# Designing a nanobody against a bacterial DUF5666 domain-containing protein

The target is a bacterial DUF5666 domain-containing protein: MKRWILWLAAGIAISVMAGHAHHSIAGVYDSSRQVTIEGIVTEFQFVNPHPFVTVEVKQDSGGAQQWRLDMDNLRELVQAGMTSQTLKPGDRIVVTGSPARAKSQSLYIRRLDRPADGFQYEQVGNSPRIRTPR

The starting nanobody, numbered sequentially along its chain: QVQLVESGGGMVQPGGSLRLSCAASGFTISDYYMSWVRRAPGKGPEWVSTISDRTGIPYYADSVKGRFTISRDNAKNTLYLQMNSLKPEDTALYYCARNRSGIIDDLDFSHWGQGTQVTVSS

Co-folded model of the target and the binder:
Amino acid sequence: MKRWILWLAAGIAISVMAGHAHHSIAGVYDSSRQVTIEGIVTEFQFVNPHPFVTVEVKQDSGGAQQWRLDMDNLRELVQAGMTSQTLKPGDRIVVTGSPARAKSQSLYIRRLDRPADGFQYEQVGNSPRIRTPR
Amino acid sequence: QVQLVESGGGMVQPGGSLRLSCAASGFTISDYYMSWVRRAPGKGPEWVSTISDRTGIPYYADSVKGRFTISRDNAKNTLYLQMNSLKPEDTALYYCARNRSGIIDDLDFSHWGQGTQVTVSS
Repeated sequence: MKRWILWLAAGIAISVMAGHAHHSIAGVYDSSRQVTIEGIVTEFQFVNPHPFVTVEVKQDSGGAQQWRLDMDNLRELVQAGMTSQTLKPGDRIVVTGSPARAKSQSLYIRRLDRPADGFQYEQVGNSPRIRTPR
Repeated sequence: QVQLVESGGGMVQPGGSLRLSCAASGFTISDYYMSWVRRAPGKGPEWVSTISDRTGIPYYADSVKGRFTISRDNAKNTLYLQMNSLKPEDTALYYCARNRSGIIDDLDFSHWGQGTQVTVSS
């Protein structure tokens, strides 16, 4: 009993370490796929380690689904000219991103547009770029 | 019964224009995201354009931006696609489709029409 439990524990630890080694962006998000959504911002968290946006996406069955939209690290976004005020609750945005492999309703943002004022965000390689309104 | 009926396809020369229409019945078109999807010979379906529900904000695939314009007439319950500067690559069967949600380009539509053929050749 105890000896093969130790083997299972060692096997679990190895699996966890291997899984941990694949927790990069490409490990979490499927870069071979892209999905585009339109939604209303509910929250913008401009924080370490990864800023994120939540949005409500309308369903034809009624109601709305909550989506989580992840961004690169905070330092890169600040260097691109973003602040905690760049996106606000109530903003209508269009986001193209890579879906998470293991979670529904989750994207890594590749492009974000706010049609009302022409704000644009794009992840180009490892560097975010923005075009500010006016 | 939800129905989508496309019309306005035809044969045109490169650089020409066409306007596609999609007459919708059984639902109010402005309550839904509505899309144009095309299927070229030997290829799978390709998303072309979507117009958002109440706000009417248009979205386009990169291959058609600046050349195509999606619009609607809510009084006639009709969706349109104005296609300008047509290229041989635009040759396809064009479908009107009703989106399931604010997911724009997923190709997961609740309803399609039968399609209208657009052929661009000299």

All structures and effects on binding described here are computed, not measured.

1. What does R100→K do in the nanobody's CDR3 loop? Prediction: the design binds better. Arginine and lysine make the same backbone-to-backbone hydrogen bond with target D60, and both are positively charged, so the contacts do not explain the gain. This design becomes the template, the best so far and the base for further changes.

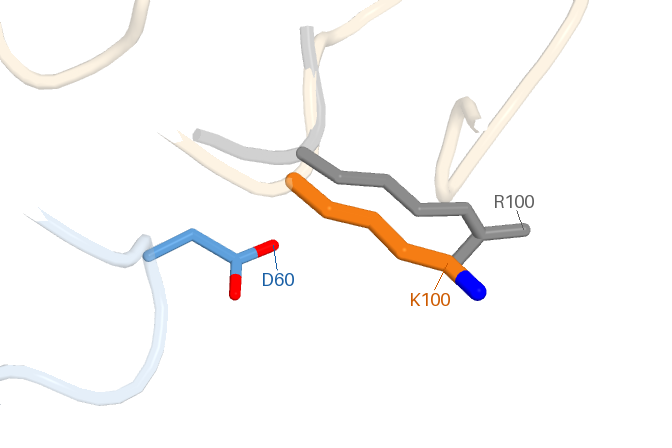
R100→K beside target D60, with the old side chain in gray, the new one in orange and the target in blue. The close-ups each come from a single predicted structure, whose polar contacts are dashed; the text goes by what most predictions agree on, which may be fewer bonds.

2. What about Y32→K + D105→N, in CDR1 and CDR3? Prediction: the pair boosts binding. Binder Y32 only rests against target D60, whereas lysine also forms a salt bridge with that acid. At binder position 105, asparagine keeps the hydrogen bond to the backbone of target T36 but gives up the other T36 contacts, instead bonding to the backbone of Q34 and touching V35. This design alone cannot separate the changes, and both enter the template.

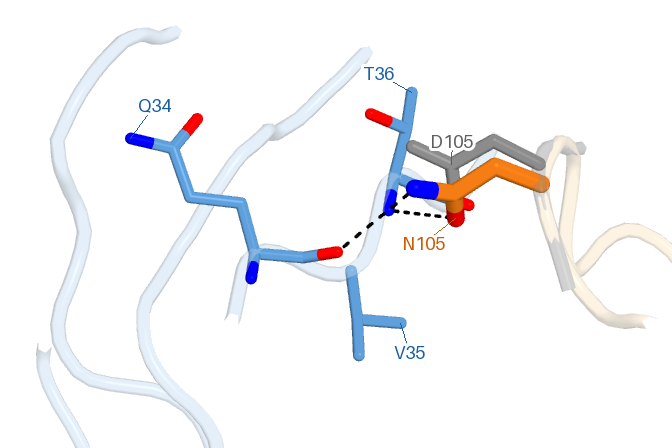
D105→N with target Q34, V35 and T36.

3. How does K100→I, a hydrophobic swap in CDR3, fare? Prediction: binding is essentially unchanged. The backbone hydrogen bond to target D60 persists, and binder K32 gains a bond to the D60 backbone. Position 100 seems to work through its main chain, with no need for a positive charge. The template keeps K100.

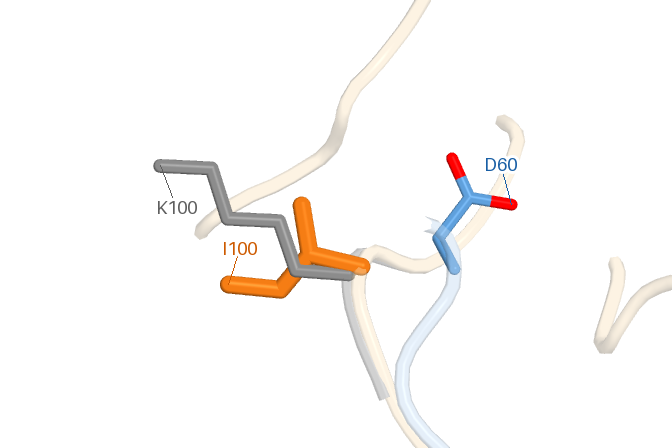
K100→I next to target D60.

4. What happens with N105→D alone? Prediction: the design binds about as well as the template. Aspartate drops the bond to the backbone of target Q34, but bonds to both the side chain and backbone of T36, apparently an even trade. This points to K32 as the likely source of the gain in design 2. N105 stays.

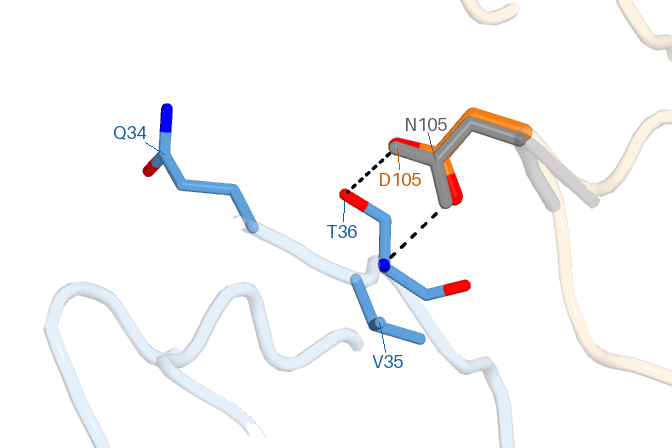
N105→D alongside target Q34, V35 and T36.

5. And K32→Y + S101→T + N105→D together? Prediction: binding is greatly diminished. Tyrosine forfeits the salt bridge to target D60, threonine lies against target Q59 as serine does, and aspartate again bonds to target T36. Since N105→D alone is neutral, the lost salt bridge is a likely cause, though threonine's extra methyl group may also cost something. None of these changes is kept.

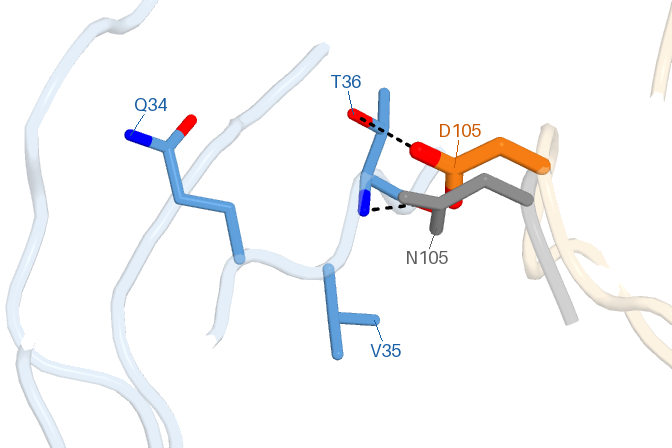
The N105→D part of this design, with target Q34, V35 and T36.

6. What comes of G102→E, in the middle of CDR3? Prediction: the design binds far worse. Glycine pairs its backbone with those of target E38 and K58. Glutamate keeps those bonds, presses against both residues and adds salt bridges to target K58 and R92, while binder T55 loses touch with R92. The added contacts do not explain the drop, but a long acidic side chain may be too crowded here, especially beside the target's own acidic E38. G102 remains.

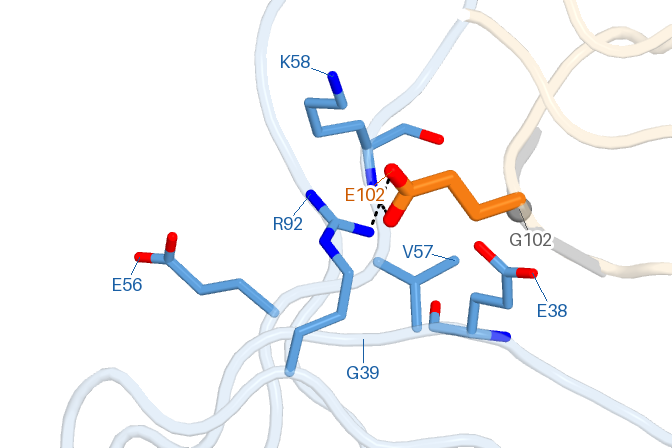
G102→E among target residues including E38, K58 and R92.

7. How does Y59→R in CDR2 play out? Prediction: it diminishes binding. Tyrosine hydrogen-bonds to target E38 and leans on V94, while arginine keeps only the V94 contact. Despite its opposite charge, arginine forms no salt bridge with E38, so the missing hydrogen bond plausibly accounts for the loss. The template retains Y59.

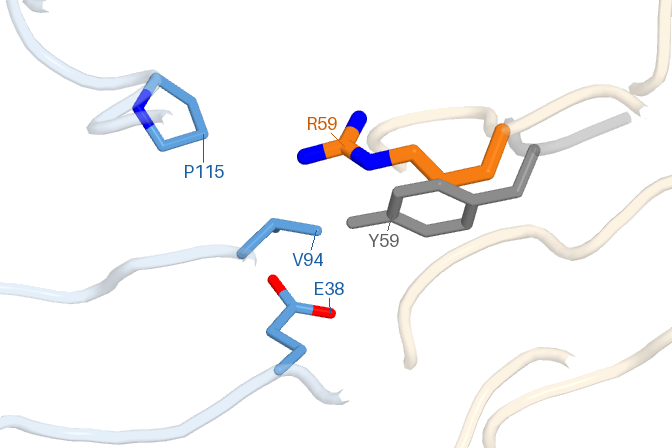
Y59→R with target E38, V94 and P115.

8. What about the neighboring CDR3 changes G102→I + I103→L? Prediction: this design binds much worse. In the template, G102 pairs with the target backbone and I103 nestles against target I37 and W67. The variant cannot be placed reliably on the target, so its contacts are unknown. Bulk at 102 is a reasonable suspect given design 6, but leucine may contribute. Both changes are dropped.

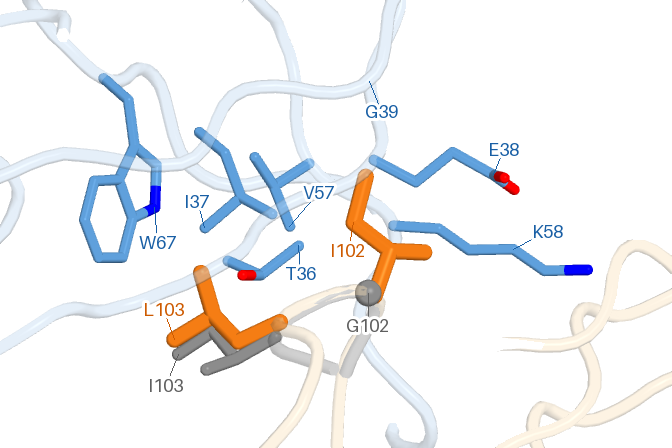
G102→I + I103→L laid onto the template's pose, near target I37, E38, K58 and W67.

9. What does K32→Y + G102→E do? Prediction: binding falls sharply. The design removes the lysine that pairs with target D60 and repeats the glutamate that is unfavorable by itself. No trustworthy arrangement of the complex emerges, leaving no new contacts to interpret. The template stands.

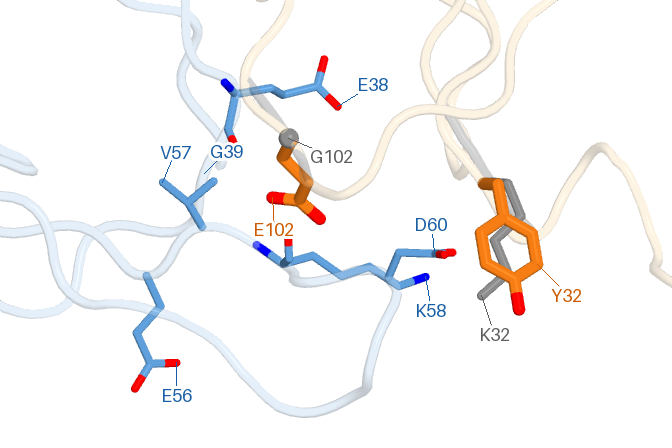
K32→Y + G102→E superimposed on the template's pose, near target E38, K58 and D60.

10. How does an aromatic ring, N105→Y, fare in CDR3? Prediction: the nanobody binds worse. Asparagine bonds to the backbone of target Q34 and T36 and touches V35, but tyrosine merely grazes T36. New contacts from binder K32 to the target D60 backbone and from binder D53 to target R92 do not make up for it. The site appears to prefer a short polar group, and N105 is kept.

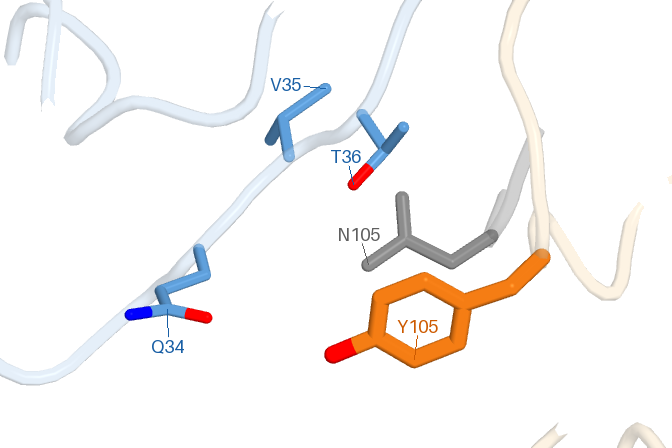
N105→Y beside target Q34, V35 and T36.

11. What follows from N99→Y + S110→A, near the two ends of CDR3? Prediction: binding is strongly diminished. Binder residue 99 hardly reaches target D60 in either form, while alanine lacks the hydroxyl through which S110 bonds to D60. Among other shifts, binder T55 leaves target R92. The lost hydrogen bond may matter, or the bulky tyrosine may disturb the loop. Neither change is adopted.

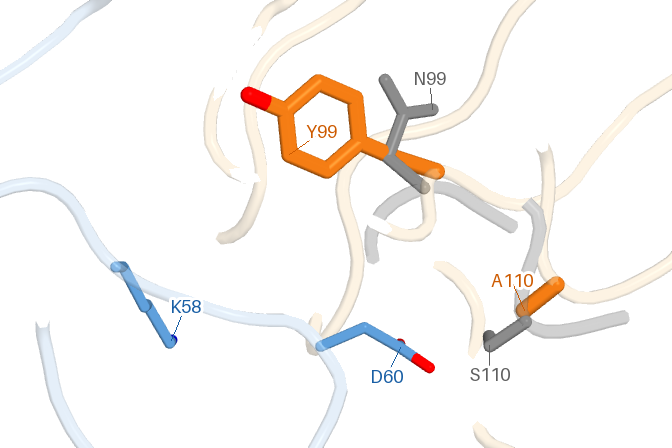
N99→Y + S110→A with target K58 and D60.

12. What about Y59→L in CDR2? Prediction: the design binds worse. Leucine preserves the hydrophobic contact with target V94 but cannot hydrogen-bond to E38. Arginine loses the same bond, which suggests that tyrosine's value lies in holding a hydroxyl within reach of E38. Y59 stays.

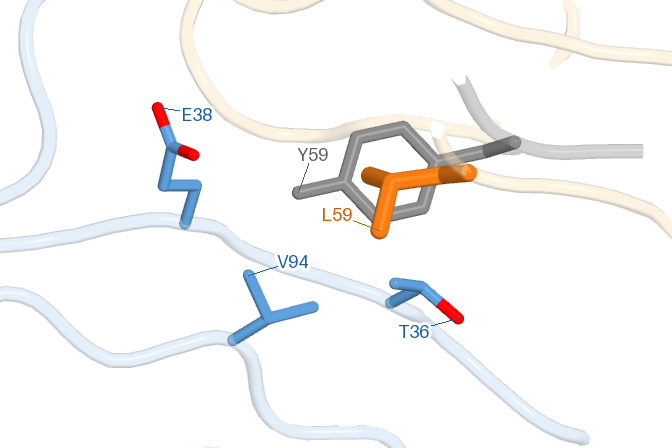
Y59→L near target T36, E38 and V94.

13. What is the effect of D106→S in CDR3? Prediction: it boosts binding. Neither residue makes a lasting contact with the target, so the contacts offer no explanation. Removing a negative charge might suit a site that includes target E38 and D60, or might alter the loop's shape. S106 joins the template.

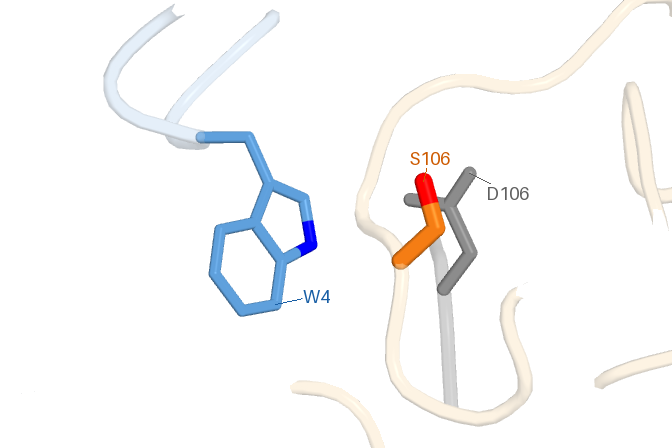
D106→S, shown with target W4.

14. How do the CDR3 changes N99→L + G102→A + I103→V work together? Prediction: the design binds better. Alanine retains the backbone bonds to target E38 and K58 and now also rests against E38. Valine keeps isoleucine's contacts with target I37 and W67, and residue 99 still only brushes target D60. Binder Y59 and I104 also settle against E38, while binder D31 loses a hydrogen bond to K58. A methyl group at 102 beside a smaller residue at 103 may fit more snugly, but no single change can take the credit. All three enter the template.

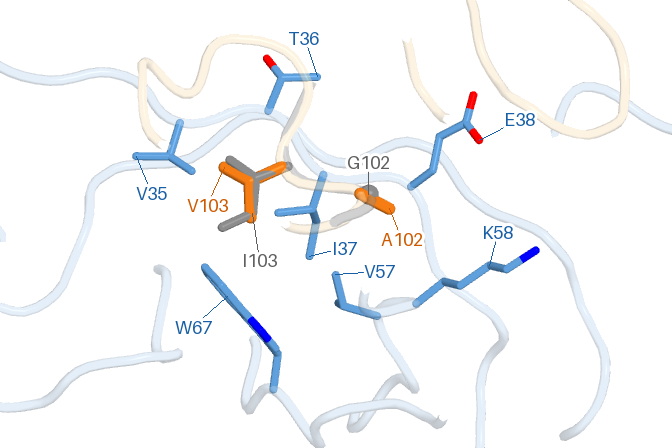
G102→A + I103→V with target residues including I37, E38, K58 and W67.

15. What does Y33→W + I57→P + I104→L do, with a change in each CDR? Prediction: the design binds far worse. Tryptophan still hydrogen-bonds to target E38 but leans on K58 instead of E38. Proline loses isoleucine's faint touch on E38, and leucine keeps the backbone bond to target T36 but leaves I37. Binder D53 also loses its salt bridge to K58, and binder Y59 its hold on E38. A disturbed CDR2 may be responsible, though the changes cannot be separated. The template stays as it is.

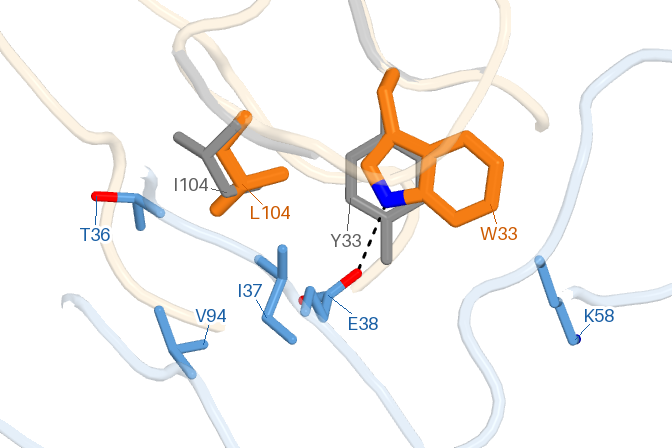
Y33→W + I104→L near target T36, I37, E38 and K58, with the old binder laid onto the new pose.

The best design overall is design 14, which carries Y32→K + N99→L + R100→K + G102→A + I103→V + D105→N + D106→S. It is predicted to bind far better than the starting nanobody, and its interface is modeled with confidence.

Its sequence: QVQLVESGGGMVQPGGSLRLSCAASGFTISDKYMSWVRRAPGKGPEWVSTISDRTGIPYYADSVKGRFTISRDNAKNTLYLQMNSLKPEDTALYYCARLKSAVINSLDFSHWGQGTQVTVSS

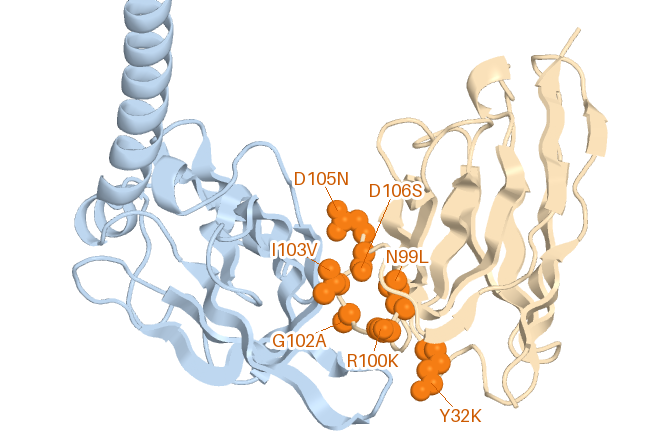
The whole final complex, with the target in pale blue, the binder in pale orange and the side chains that differ from the start as orange spheres.

What does this target want from a binder? The predictions favor a CDR3 that pairs backbone to backbone with it: binder position 100 with target D60, 102 with E38 and K58, and 104 with T36. Along that stretch of the binder, they favor glycine or alanine at 102, branched hydrophobic residues at 103 and 104 against target I37, with 103 also meeting W67, and a short polar residue such as asparagine or aspartate at 105. Serine is preferred to aspartate at 106.

Around this core, the predictions favor partners for the target's charges. Target D60 takes salt bridges from binder K32 and R98 and a hydrogen bond from S110. Target E38 takes hydrogen bonds from binder Y33 and Y59, and target K58 pairs with binder D53. The predictions argue against large side chains at 102, a bulky ring at 105, and changes that strip D60, E38 or K58 of these partners.